The chemical problem at this site on a PilZ domain-containing protein from Gammaproteobacteria was its mixed character. An antibody had to deal with an acidic, largely polar loop, the backbone of an adjoining strand and scattered hydrophobic side chains, all at once. Structures and outcomes alike were computed rather than measured, with each mutation's effect inferred from a prediction of the complex.

Target sequence: MKDFDDKRDFYRMMLNSEVIVTVIDDEVNSQLSATCRDLSATGMAFEIEHPLAISTHVKVRVDSASSQIQALDIRGRVVRIEEESKNCYLIGITIEEID

Starting Fv, heavy chain (HC) and light chain (LC): VH: QVQLVQSGAEVKKPGSSVKVSCKASGGSLGILAIGWVRQAPGQGLEWVGSVFPLFGKTNYARKFQGRVTITADKSSNIAYMELTSLRFEDTAVYYCARVNLRQPRPGSDGVNIIPAVWGQGTTVTVSS VL: QSALTQPPSASGSPGQSVTISCTGTYNNIGNGNGVSWYQQHAGKVPKLMIFEVSKRPSGVPDRFSGSKSGNTASLTVSGLQAEDEADYYCSSTVHSTNTVVFGGGTKLTVL

Numbering runs sequentially along each chain, and residues without an HC or LC label belong to the target. Each mutant was built on and compared with the baseline, the best design up to that point.

The HC V117L mutation seemed to help predicted binding, and it became the baseline. In CDR-H3, HC Val117 had only grazed Asp26, whereas the longer leucine packed against Glu27. HC Arg98 also switched its salt bridge from Asp25 to Glu27, while HC Asn100 lost a hydrogen bond to Asp26. The gain may have come from this regrouping around Glu27.

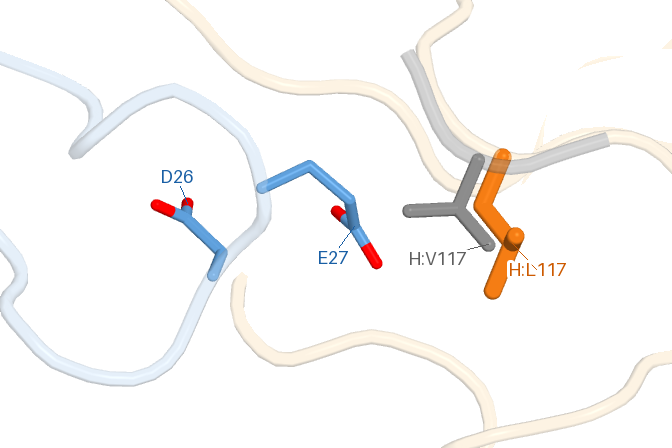
HC V117L near Asp26 and Glu27, with the old side chain gray, the new one orange and target residues blue. In every panel, a dashed line is a polar contact in that particular model; the description keeps to bonds found in a majority of the models.

Predicted affinity following HC F55W turned out much lower, so the baseline stood. HC Phe55 in CDR-H2 had rested against Pro51, Ile81, Glu83 and Tyr89. Tryptophan kept Pro51 and Tyr89 and reached His50, but the pose shifted and the HC Arg98 salt bridge broke. The larger ring probably could not fit without displacing the antibody.

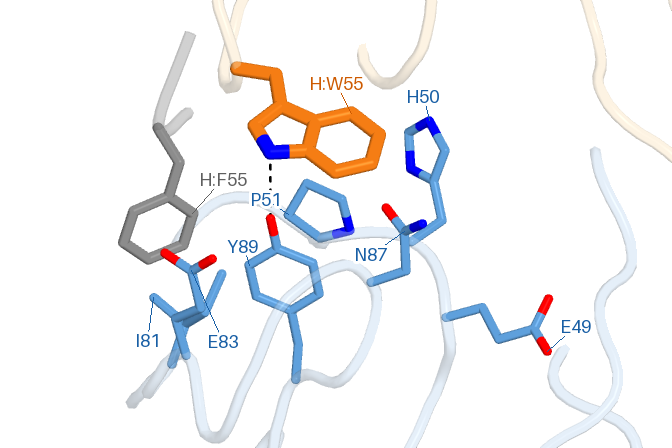
HC F55W with Glu49, His50, Pro51, Ile81, Glu83, Asn87 and Tyr89.

According to the structural model, HC F52Q increased binding, and it was carried forward. The CDR-H2 phenylalanine had touched His50 and Pro51, while glutamine touched only Pro51. Losing a contact does not explain a gain, though a flexible polar side chain may have been easier to accommodate here.

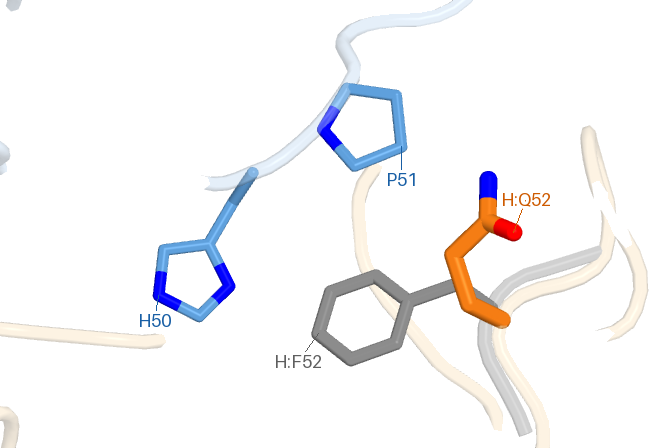
HC F52Q beside His50 and Pro51.

LC N33D left the modelled antibody about as sticky as before and was not adopted. Neither asparagine nor aspartate at this CDR-L1 position made lasting contact with the target. HC Ile114 picked up packing on Val28, without evident benefit.

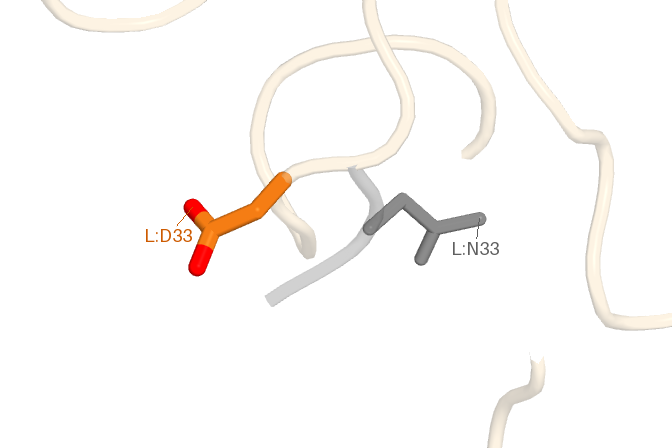
LC N33D, with no target residue near enough to draw.

With HC I31M, the predicted interaction was disfavoured, and the isoleucine stayed. From CDR-H1 it had packed against Val23, Asp25, Asp26 and Thr56, of which methionine retained only Asp25. A compact, branched side chain apparently filled this spot better than a long, flexible one.

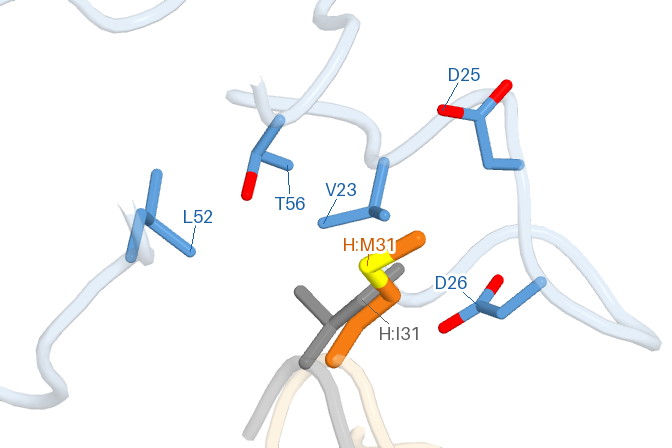
HC I31M among Val23, Asp25, Asp26, Leu52 and Thr56.

The model said that HC F55T, K57E and G110P together with LC N33D strengthened the interface, making this mutant the new baseline. HC Thr55 kept only Pro51 from the phenylalanine's contacts, and HC Glu57 gave up the lysine's hydrogen bond to Asn87. The other two positions had no steady target contact before or after. Meanwhile, HC Leu54 gained packing on Ala53, and HC Gln103 gained a hydrogen bond to Gln31. A smaller CDR-H2 side chain or a proline-stiffened CDR-H3 might have helped, but no single mutation could be credited.

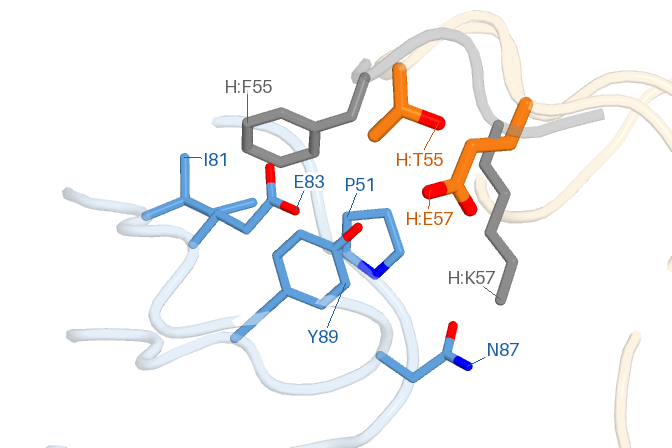
HC F55T and K57E with Pro51, Ile81, Glu83, Asn87 and Tyr89.

The HC R102Q mutation seemed to hurt predicted binding and was dropped. The CDR-H3 arginine had hydrogen-bonded to the backbone of Val28 and Asn29 while lying against Ser30 and Gln31. Glutamine merely brushed these residues, and neighbouring HC Gln103 lost hydrogen bonds to Gln31 and Ser33. Arginine's reach and multiple donors likely suited the loop's backbone carbonyls.

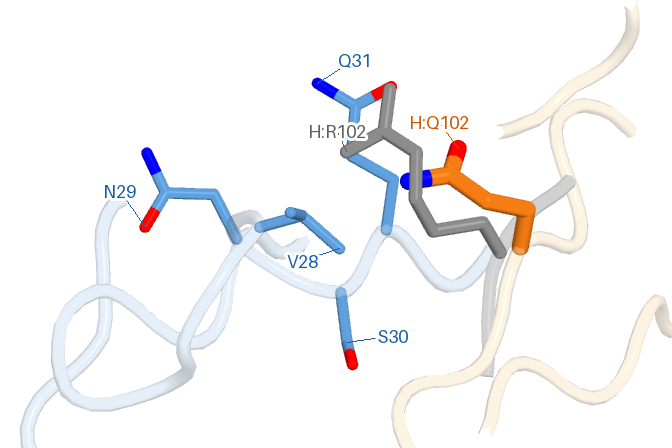
HC R102Q alongside Val28, Asn29, Ser30 and Gln31.

Computed affinity after HC R102N came out far lower, so the arginine again remained. Asparagine packed on Gln31 and bonded to its backbone, but did not reach Val28 or Asn29. HC Leu101 also lost its backbone pairing with Gln31 and its contact with His50. Both amides thus fell short, suggesting that polarity alone was insufficient here.

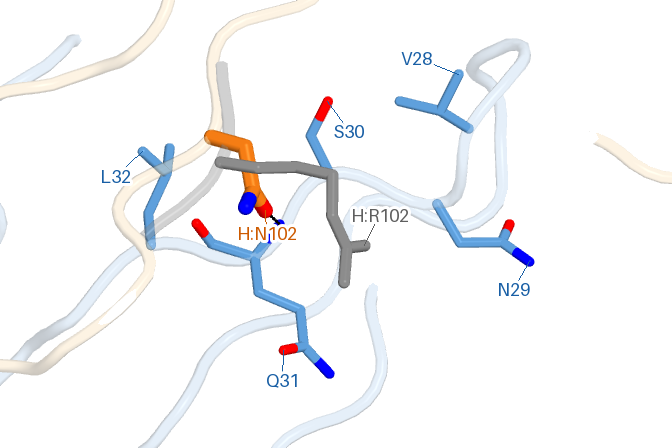
HC R102N with Val28, Asn29, Ser30, Gln31 and Leu32.

According to the model, combining HC Q52F, N100I and L117V with LC T93S sharply decreased binding, and the set was discarded. HC Asn100 had hydrogen-bonded to Glu27 and to the backbone of Glu27 and Val28, whereas isoleucine offered only packing on Val28, Asn29 and Ser30. The restored HC Phe52 and Val117 just skimmed His50 and Asp26, respectively, and LC position 93 stayed clear of the target. HC Arg98 swung back to Asp25. Losing the grip on Glu27 was a plausible cause, though the mutations' effects could not be separated here.

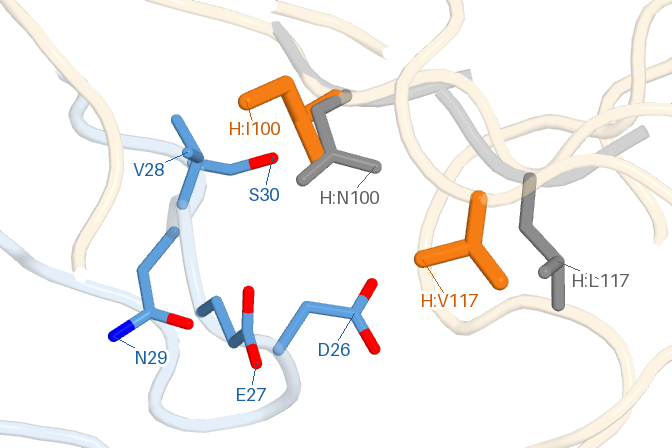
HC N100I and L117V beside the loop from Asp26 to Ser30.

HC G107F made the antibody no more or less sticky in the prediction, and glycine was retained. In CDR-H3, it had made a backbone hydrogen bond to Glu18. Phenylalanine instead made one to Ser33 and packed on Glu18, Val19, Ser33 and Ala34, while HC Gln103 lost contact with the target's Leu32. There was evidently room for a ring, but no net reward.

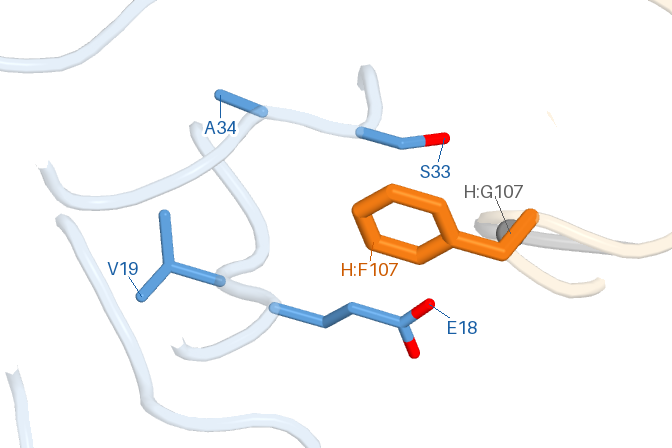
HC G107F with Glu18, Val19, Ser33 and Ala34.

Under LC P57W, the modelled interaction was strongly disfavoured, leaving the baseline unchanged. Both proline and tryptophan packed on Val28 from CDR-L2. However, HC Asn100 lost its bond to the Glu27 backbone, and HC Arg98 turned toward Asp25. The bulky indole probably disturbed the seating of the acidic loop.

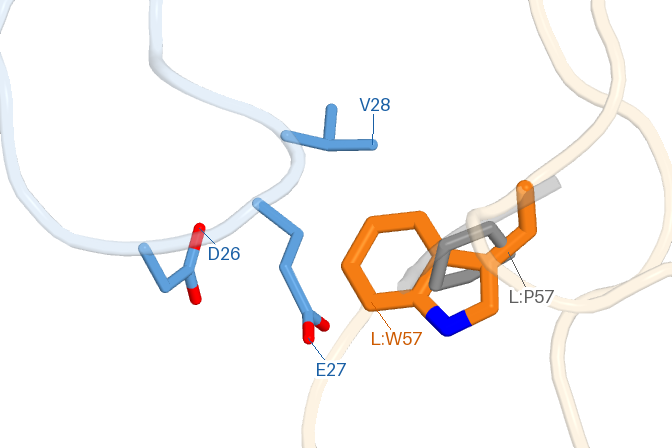
LC P57W next to Asp26, Glu27 and Val28.

The model said that HC L32F, P106Y, G107L and L117S together greatly weakened the interface, and none was kept. In CDR-H1, HC Phe32 turned glancing contacts into packing on the target's Val23, Ser30, Leu32, His50 and Leu52. HC Tyr106 traded proline's packing on Ile20, Gln31 and Ser33 for a backbone bond to Ser33. HC Leu107 packed on Glu18 and Ser33 but lost glycine's hydrogen bond, and HC Ser117 added a hydrogen bond to Glu27. HC Asn100, though, lost its bonds to the loop backbone, which may have outweighed the new contacts. No one mutation could be blamed.

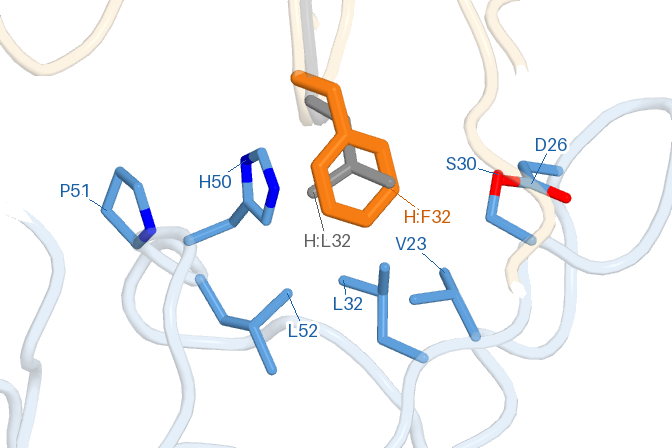
HC L32F among the target's Val23, Asp26, Ser30, Leu32, His50, Pro51 and Leu52.

On its own, HC N100I seemed to hurt predicted binding badly and was rejected. Isoleucine packed on Val28 and Ser30, but its side chain could not replace asparagine's hydrogen bonds. HC Arg98 again left Glu27 for Asp25, and HC Arg102 lost its bond to the Val28 backbone. The asparagine appeared to organise a wider polar network, and its replacement could by itself account for a large loss like that of the earlier combination containing it.

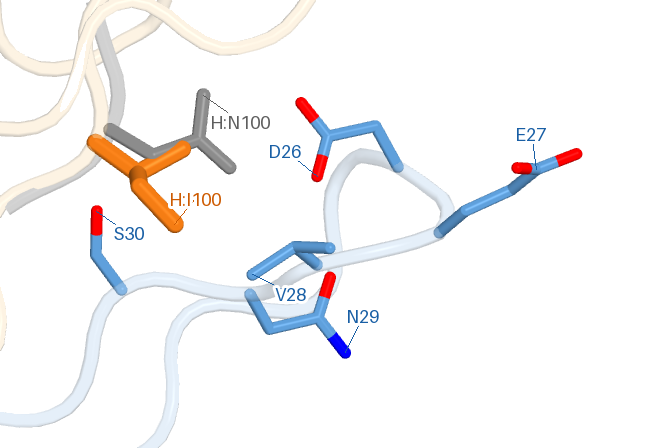
HC N100I with Asp26, Glu27, Val28, Asn29 and Ser30.

Predicted affinity following LC F51W turned out lower, so this framework phenylalanine stayed. Tryptophan still packed on Val28, but LC Pro57 no longer did, suggesting that the bigger ring crowded a shared contact.

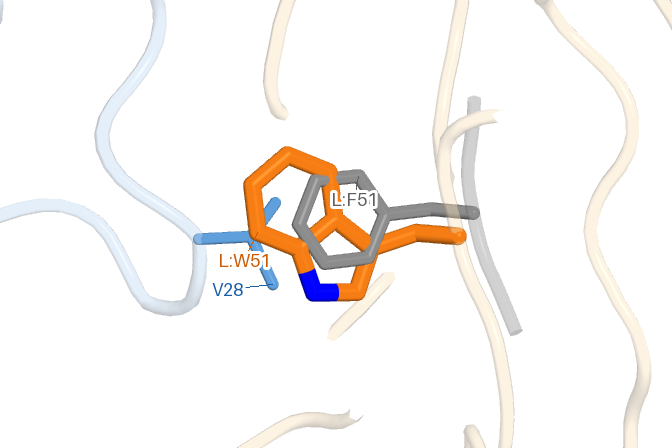
LC F51W against Val28.

According to the structural model, LC F51G greatly decreased binding, and it too was set aside. The model could not place the antibody with confidence, so the new contacts were uncertain. Removing the ring presumably took away support for Val28, and phenylalanine looked better sized than either alternative.

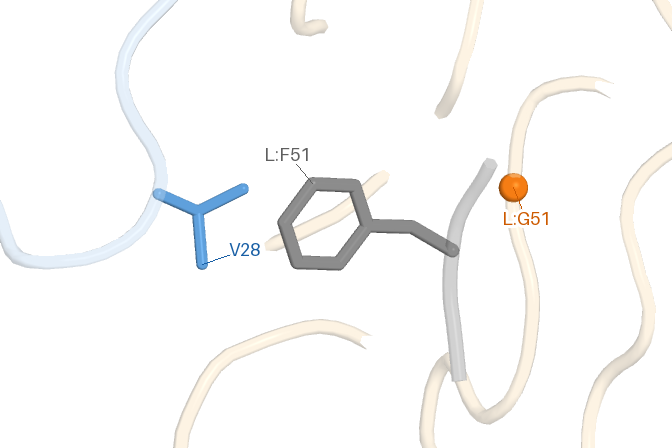
LC F51G near Val28.

HC Q52M, E57A, R105G and L117V together rendered the modelled antibody much less sticky, and the baseline held. HC Met52 still touched Pro51, HC Val117 still touched Glu27, and HC positions 57 and 105 had no lasting contacts either way. Yet the pose moved, HC Gln103 lost hydrogen bonds to Gln31 and Ser33, and HC Pro106 left Ile20. Altered CDR-H3 geometry was a possible cause, but the local contacts identified no culprit.

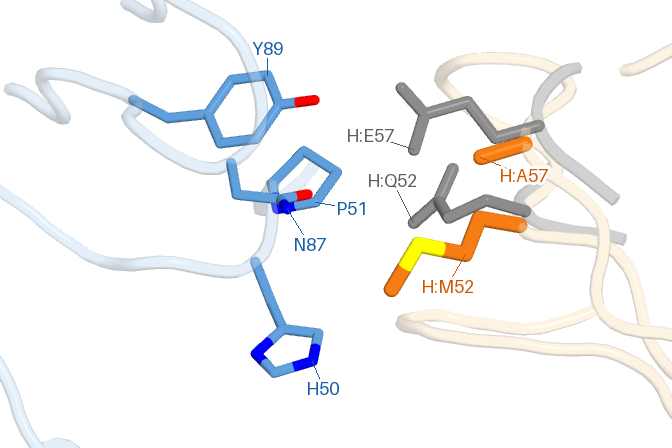
HC Q52M and E57A with His50, Pro51, Asn87 and Tyr89.

The best design carried HC F52Q, F55T, K57E, G110P and V117L plus LC N33D. It was predicted to bind far better than the starting antibody, with a confidently modelled interface.

Final sequence: VH: QVQLVQSGAEVKKPGSSVKVSCKASGGSLGILAIGWVRQAPGQGLEWVGSVQPLTGETNYARKFQGRVTITADKSSNIAYMELTSLRFEDTAVYYCARVNLRQPRPGSDPVNIIPALWGQGTTVTVSS VL: QSALTQPPSASGSPGQSVTISCTGTYNNIGNGDGVSWYQQHAGKVPKLMIFEVSKRPSGVPDRFSGSKSGNTASLTVSGLQAEDEADYYCSSTVHSTNTVVFGGGTKLTVL

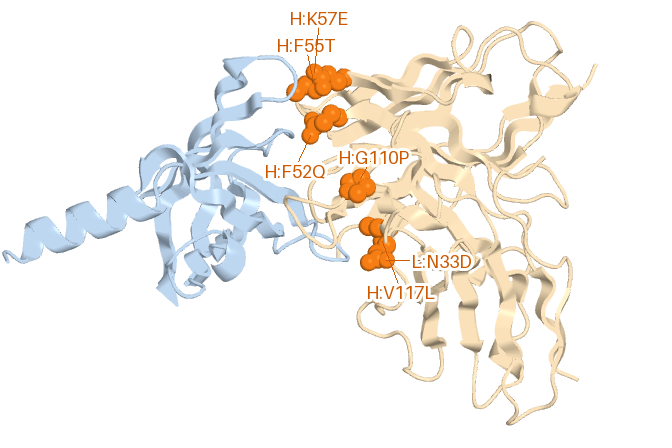
The whole final complex, with the target pale blue, the antibody pale orange and side chains that differ from the start as orange spheres.

Overall, the predictions favoured a polar grip on the target's Glu27 to Ser33 stretch. HC Asn100 supplied a small hydrogen-bonding amide, HC Arg102 a long donor reaching the loop backbone, and HC Leu101 and Gln103 backbone pairing with Gln31. Glu27 was best met by the HC Arg98 salt bridge with HC Leu117 packed alongside. Hydrophobic contacts fared best when closely sized, with LC Phe51 and Pro57 on Val28 and branched HC Ile31 on Val23. Near Pro51, the modest polar side chains of HC Gln52 and Thr55 sufficed. The predictions argued against tryptophan at HC 55, LC 51 or LC 57, against stripping the LC 51 ring or shortening HC Arg102, and against trading the loop's hydrogen bonds for extra hydrophobic packing.